The target is a bacterial protein containing a Clp ATPase C-terminal domain. Its site is largely helical, with nonpolar side chains interspersed with many acidic ones.

Target sequence: MPIRVELDALTAVDFVRILTEPDASLAEQYSALMATEGVTLDFRADGVARVAEVAWQVNESTENIGARRLHTVMERLLETISFDAADRSGVTIAVDGEYVEKHLIDLVGDEDLTRYIL

Starting minibinder, 94 residues: SEAEIERRAQRIADLLKIVFYPMYRVARRRARRRIKREAKAEGKSAKKAIAAGEAKVKKIMINGLNRLVKNLPDSLKEQAKIAVNRVIDLIKNQ

Predicted complex (target, then binder):
């Protein structure tokens, strides 16, 4: 079989699958890391999908400045999630799509990021 | 072709860096803070304990990254494996 027939362009759905497939999903990996620090997260599949979609939109931007700033926002988002979980001892923090969307908007303000999300 | 595989692998690597490198940095920062606090409470040097804690975070992250490709469709698996190895190299180099 010609190899180039099997190498269609990578899609956003392909990337979401890479992060959400069973056994080694982003949610399990990050939750395991946070558990070693006493933080209990329920990082749900739609939260992971939203993070993946944002990362895709950042990478689709040809403006390198945007990608670097959003990398910082992603770090702040994950730190905020960890802080919320630690602040509410004994409570599992659910990180779903709405949670991610809300905190991305709050962290970035209503700048150019909204054109990537909406 | 090998050029097409390379382009997809690099694109996957770039996407993985956007997500996983912040995860690594946050986990490393929290471990470092906790270890410093524990060492101070015991009157011990934190330096060796910090190095050990950071190595543990790296190991967990690398193991998780290697598992990402396990169940992927064959059409994505080769490019994802190349991409994961690039992200692992980045984490190993700091």

The binder's long first helix makes most of the initial contacts, assisted by its second helix and the following loop. Each mutant changes the binder and is built from, and compared with, the best design so far. Every structure and outcome described here is computed rather than measured.

## Mutant 1: L72V

L72V is predicted to be helpful. This loop position rests against target Ile18 with either side chain. With the shorter valine, binder Asn71 trades its hydrogen bond to target Asp23 for one to the Ile18 backbone and meets target Glu21, while binder Leu76 reaches target Leu10. The smaller residue may let its neighbours settle more closely. Val72 is kept.

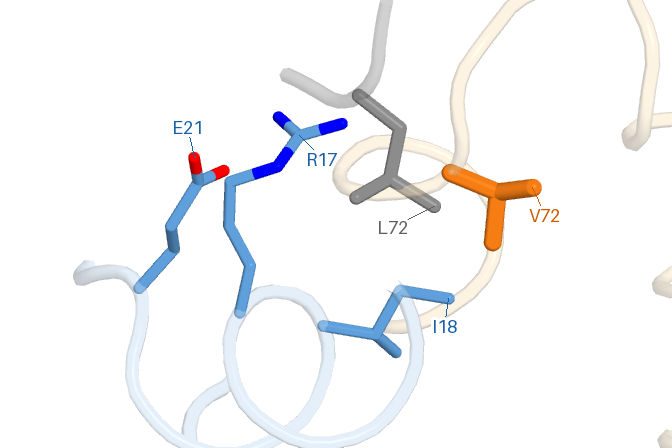
L72V, with the old side chain in gray, the new in orange, and target Arg17, Ile18 and Glu21 in blue. The close-ups each come from a single predicted structure, whose polar contacts are dashed; only those that persist from model to model count as bonds in the text.

## Mutant 2: L15M

With L15M, predicted affinity falls. Both side chains extend from the first helix to target Phe15, Trp56 and Asn59, so the contacts do not explain the loss. Flexible methionine may cost more to hold in place. Leu15 stays.

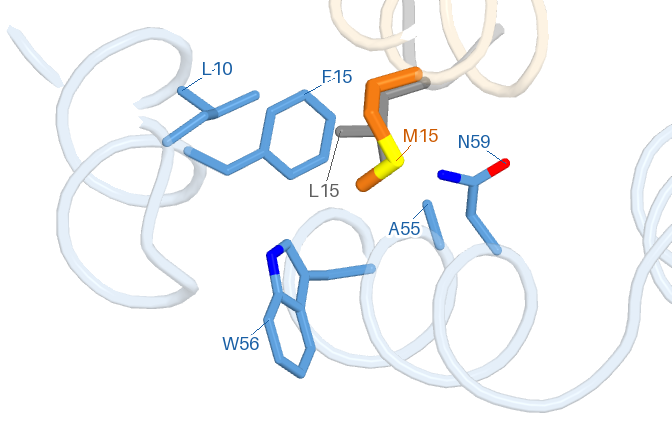
L15M beside target Phe15, Trp56 and Asn59.

## Mutant 3: F20Y

F20Y is computed to be favorable. The ring, on the first helix, still lies against target Leu19, Leu26 and Gln29, and tyrosine adds a hydrogen bond to Gln29, which releases the backbone of binder Gly64. Tyrosine plausibly suits a nonpolar patch with a polar edge, and it is carried forward.

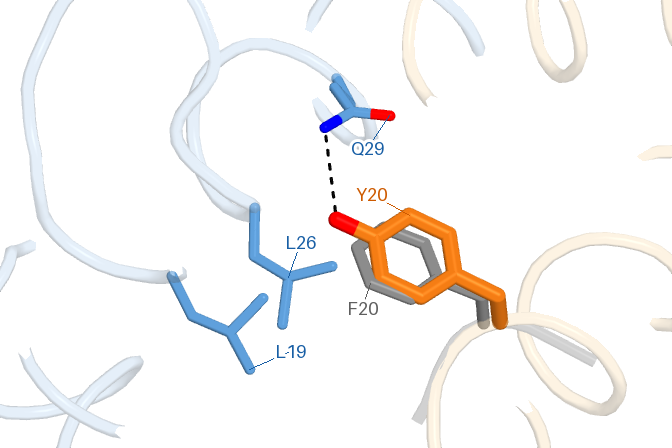
F20Y with target Leu19, Leu26 and Gln29.

## Mutant 4: I12E, R30Q, R34F

Together, I12E, R30Q and R34F are predicted to be very harmful. Beforehand, binder Ile12 touches target Leu10, binder Arg30 contacts target Met34 and Glu37 and hydrogen-bonds to Ser82, and binder Arg34 forms a salt bridge with Glu37. The mutant cannot be placed reliably, so its contacts are unknown. Losing positive charge beside an acidic surface may matter, as may charging a nonpolar contact. None of the changes is kept.

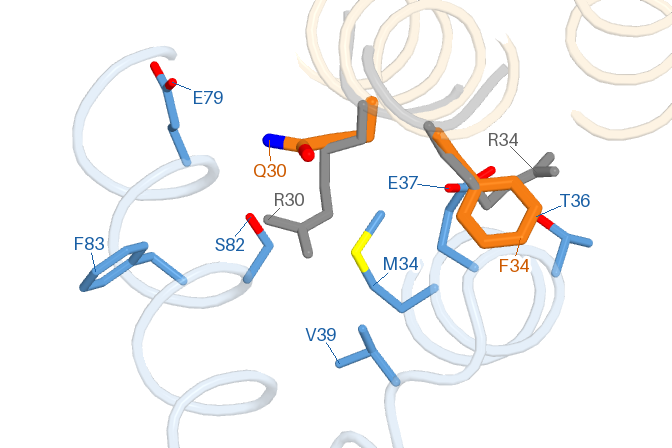
R30Q and R34F laid onto the earlier design's pose, near target Met34, Glu37 and Ser82.

## Mutant 5: R8Q

R8Q leaves predicted binding essentially unchanged. Near the start of the first helix, arginine pairs with target Glu6 and hydrogen-bonds to the Leu7 backbone. Glutamine bonds to the backbone of target Asp8 instead, and binder Glu4 meets target Leu7, apparently an even exchange. Arg8 remains.

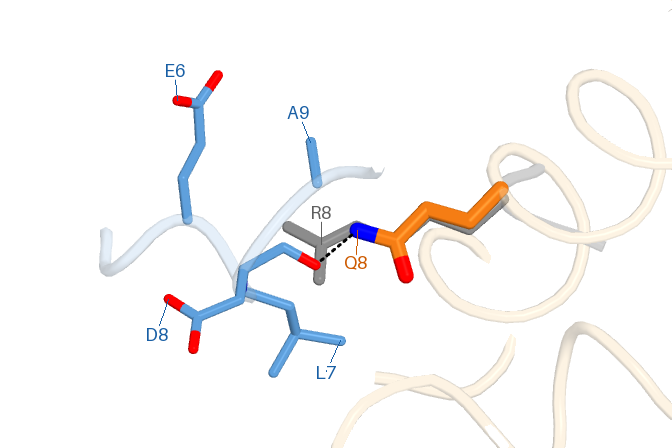
R8Q alongside target Glu6, Leu7 and Asp8.

## Mutant 6: L68Q

Predicted affinity falls sharply with L68Q. Leucine on the second helix covers target Ile18, Leu19 and Ala24, whereas glutamine reaches only Ala24. A polar amide is probably a poor partner for this hydrophobic patch, and the change is dropped.

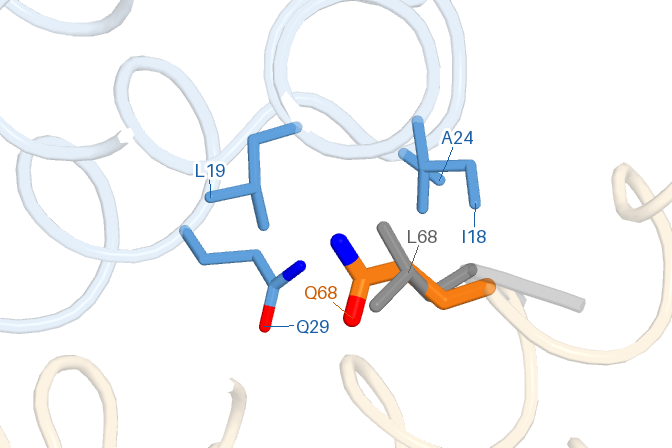
L68Q facing target Ile18, Leu19 and Ala24.

## Mutant 7: L68H

L68H is computed to be strongly unfavorable. Histidine touches target Leu19, Ala24 and Ser25 and hydrogen-bonds to Gln29 and the backbones of Ile18 and Ala24. However, leucine's packing against target Ile18 disappears, and binder Arg67 and Asn71 lose their bonds to the backbones of target Asp23 and Ile18, respectively. The new hydrogen bonds seem not to repay these losses. Leu68 stays.

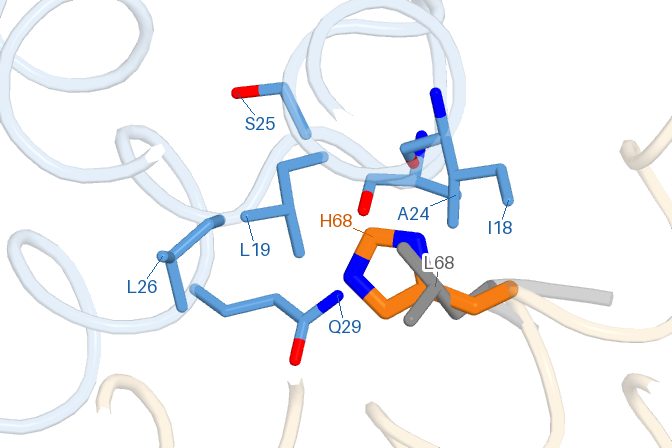
L68H among target Ile18, Leu19, Ala24, Ser25 and Gln29.

## Mutant 8: R11H, Y20V, R29N

With R11H, Y20V and R29N, predicted binding is greatly reduced. Binder His11 contacts target Trp56 and hydrogen-bonds to Glu60, where arginine only grazes the surface. Binder Val20, however, merely brushes target Leu26, giving up the ring's contacts with Leu19 and Gln29, and binder Asn29 lacks arginine's salt bridges to target Glu75 and Glu79. Either loss could contribute, and the whole set is discarded.

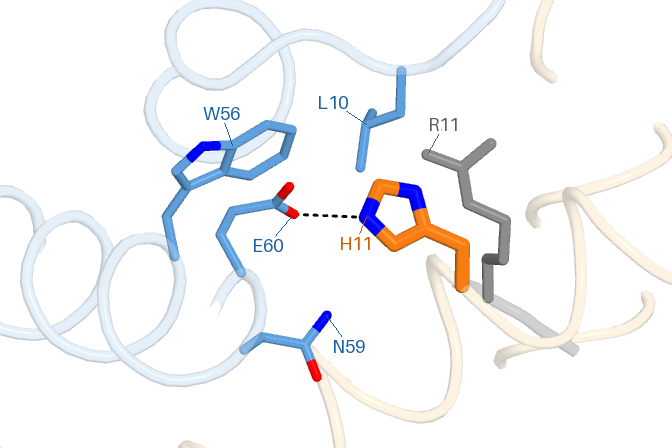
R11H near target Trp56, Asn59 and Glu60.

## Mutant 9: L15P, L68I, N71E

Combining L15P, L68I and N71E is predicted to be very harmful. Binder Pro15 still meets target Phe15, Trp56 and Asn59, but proline tends to disrupt helices. Binder Ile68 keeps only target Ile18 among leucine's partners. Binder Glu71 loses asparagine's bonds to the backbones of target Ile18 and Glu21 and brings negative charge close to Asp23. Each is a plausible cause, and none is retained.

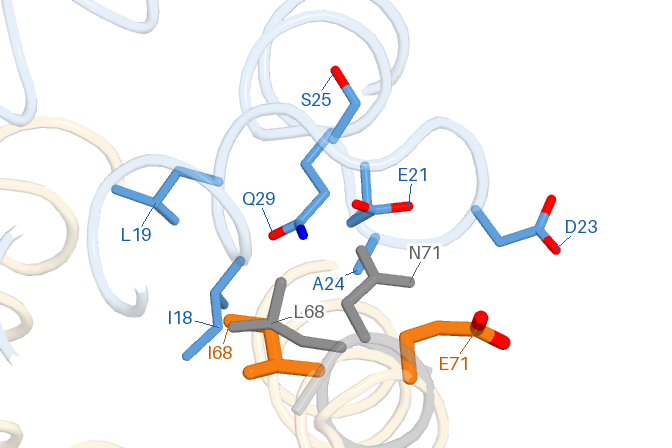
N71E and L68I with target Ile18, Glu21, Asp23 and Ala24.

## Mutant 10: I18V

I18V is predicted to be harmless, with no clear gain. Isoleucine on the first helix contacts target Ala55, Val58, Asn59 and His71, while valine contacts Ala55 and Leu70. The position appears to tolerate a smaller branched side chain, but the binder keeps Ile18.

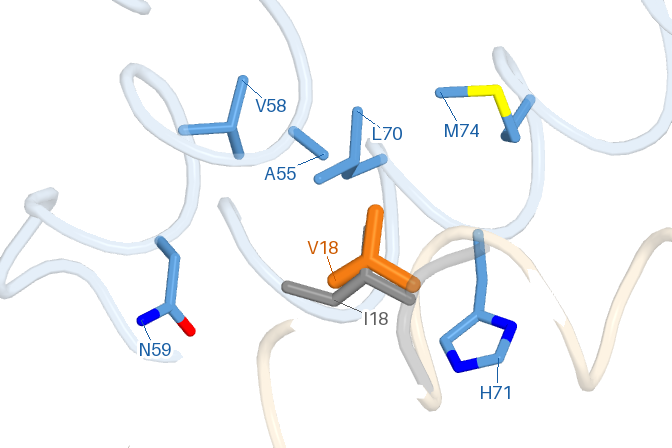
I18V beside target Ala55, Val58, Asn59, Leu70 and His71.

## Mutant 11: A31M

Predicted affinity holds about steady with A31M. Either residue at this first-helix position only skims target Glu37, so the extra length seems to find no useful partner. Binder Tyr20 and Val26 lose touch with target Leu19 and Glu75, respectively, at no evident cost. The change is not adopted.

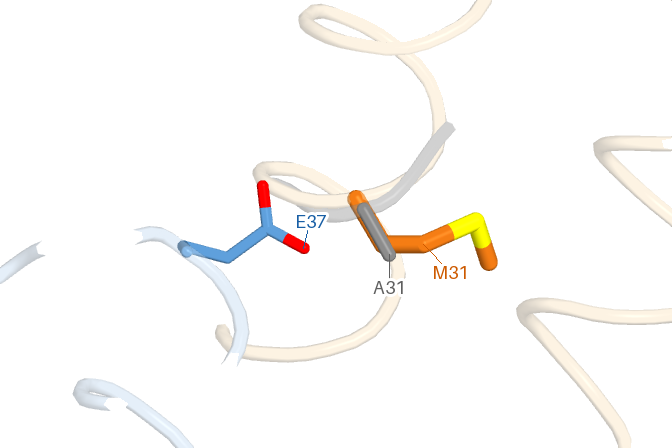
A31M next to target Glu37.

## Mutant 12: V19L, V26M, P73Q

The set V19L, V26M and P73Q is computed to be unfavorable. Binder Leu19 exchanges valine's contact with target Leu26 for target Phe15, Leu19, Ala55 and Met74. Binder Met26 keeps target Leu78 but leaves Glu75 and Glu79 for Met34 and Ser82, while binder loop position 73 stays peripheral. The pose shifts, separating binder Leu15 from target Trp56 and binder Ile18 from target Ala55 and Asn59. The larger side chains may displace the first helix. All three changes are dropped.

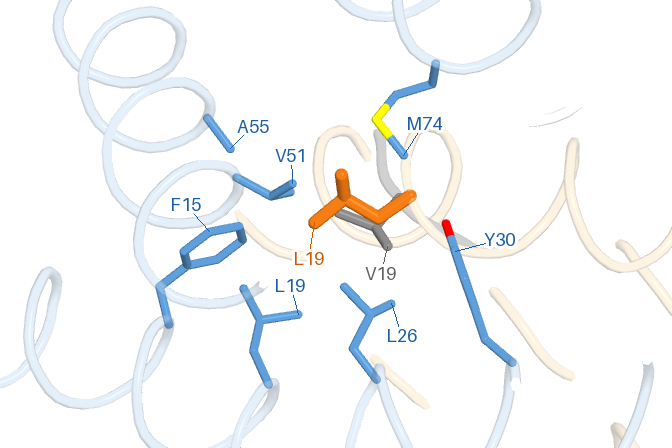
V19L among target Phe15, Leu19, Leu26, Ala55 and Met74.

## Mutant 13: Y21L, V26I, A31V

With Y21L, V26I and A31V, all on the first helix, predicted affinity rises. Binder position 21 has no consistent target partner before or after. Binder Ile26 retains target Leu78 and Glu79 but not Glu75, and binder Val31 rests against target Glu37, which alanine hardly reaches. Modest added bulk may improve the fit, although no single change can be credited. All three are carried forward.

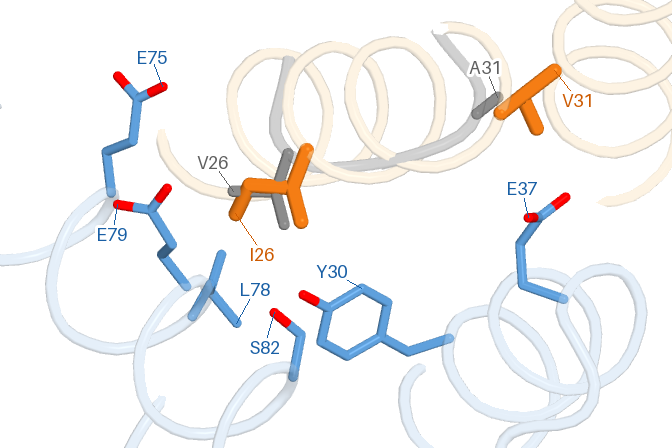
V26I and A31V with target Glu37, Glu75, Leu78 and Glu79.

## Mutant 14: Y20V

Y20V alone greatly reduces predicted binding. Tyrosine spans target Leu19, Leu26 and Gln29, but valine reaches only Leu26. Binder Val19 and Met23 also lose target Leu26 and Leu33, respectively. Tyrosine shows no hydrogen bond to Gln29 in the best design so far, which suggests that the missing ring surface drives the loss. Tyr20 stays.

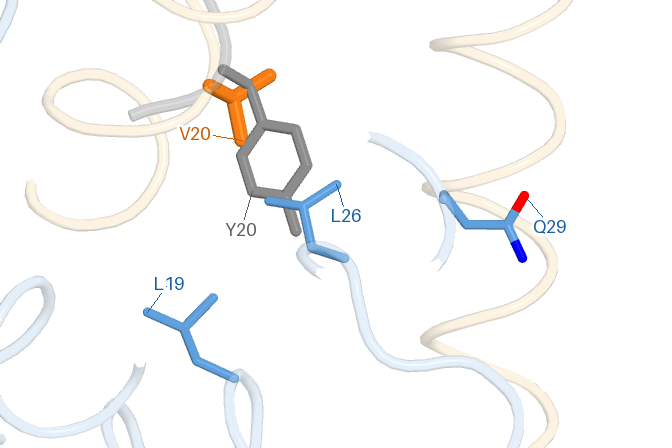
Y20V facing target Leu19, Leu26 and Gln29.

## Mutant 15: L16F, M23Q, L76F

L16F, M23Q and L76F are jointly computed to be highly unfavorable. Beforehand, binder Leu16 grazes target Phe15, binder Met23 nestles among target Leu26, Gln29, Tyr30 and Leu33, and binder Leu76 contacts target Asp8 and Leu10. No dependable pose emerges for the mutant. A polar group in methionine's largely nonpolar niche could be responsible, as could crowding by the new rings. The set is rejected.

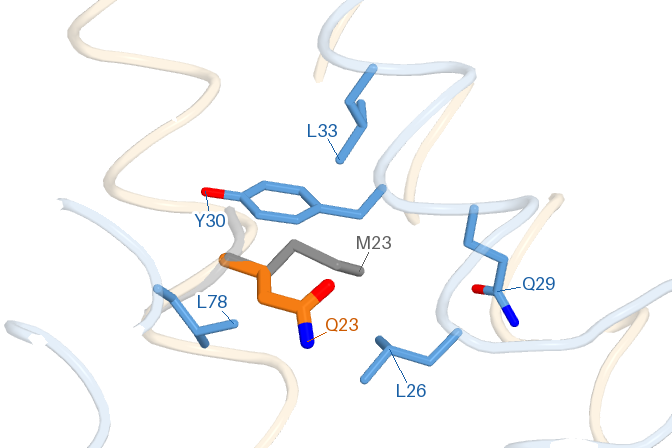
M23Q laid onto the earlier design's pose, with target Leu26, Gln29, Tyr30 and Leu33.

## Mutant 16: R8E, D14Y, I26V

With R8E, D14Y and I26V, predicted affinity falls steeply. Binder position 8 moves from target Asp8 to Ala9 and the Leu10 backbone, binder Tyr14 meets target Asn59 more fully than aspartate does, and binder Val26 regains target Glu75. Meanwhile, binder Arg25 loses its salt bridge to Glu75, and binder Leu68 loses target Leu19. Glutamate may be unwelcome near acidic target residues, but the changes are not tested separately. None is kept.

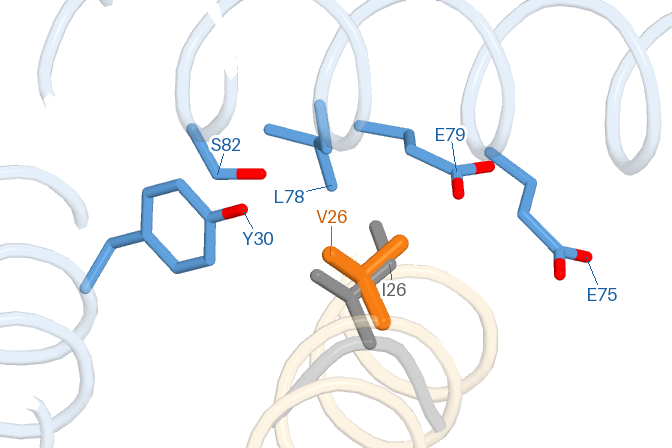
I26V beside target Glu75, Leu78 and Glu79.

## The resulting design

Mutant 13 is the best overall. It carries F20Y, Y21L, V26I, A31V and L72V, its interface is modelled with confidence, and its predicted binding is greatly improved over the start.

Final sequence: SEAEIERRAQRIADLLKIVYLPMYRIARRRVRRRIKREAKAEGKSAKKAIAAGEAKVKKIMINGLNRLVKNVPDSLKEQAKIAVNRVIDLIKNQ

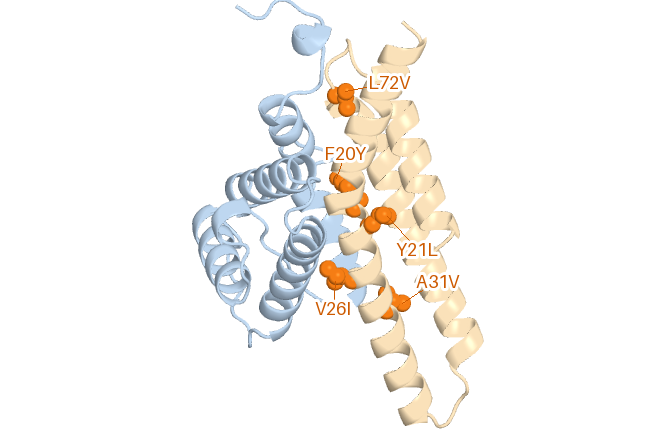
The final complex, with the target in pale blue, the binder in pale orange and side chains that differ from the start as orange spheres.

## What the target wants

The predictions favor a closely fitted nonpolar core. Single changes support an aromatic ring, preferably tyrosine, at binder position 20 against target Leu19, Leu26 and Gln29; leucine at binder position 68 against target Ile18 and Leu19; leucine at binder position 15 against target Phe15 and Trp56; and compact valine at binder position 72. Binder Met23 and Ile26 extend the modelled core, though their evidence comes only from combined changes.

Around this core, the models favor positive charge, with binder Arg11, Arg25, Arg29 and Arg34 pairing with target Glu60, Glu75, Glu79 and Glu37, respectively, while neutral binder Asn71 bonds to the target backbone. Binder positions 8, 18 and 31 allow some variation.

The predictions argue most clearly against polar residues at binder position 68 and a small side chain at 20. More tentatively, they discourage proline in the first helix, extra bulk that shifts it, and removing arginines or adding acids beside the target's acidic residues.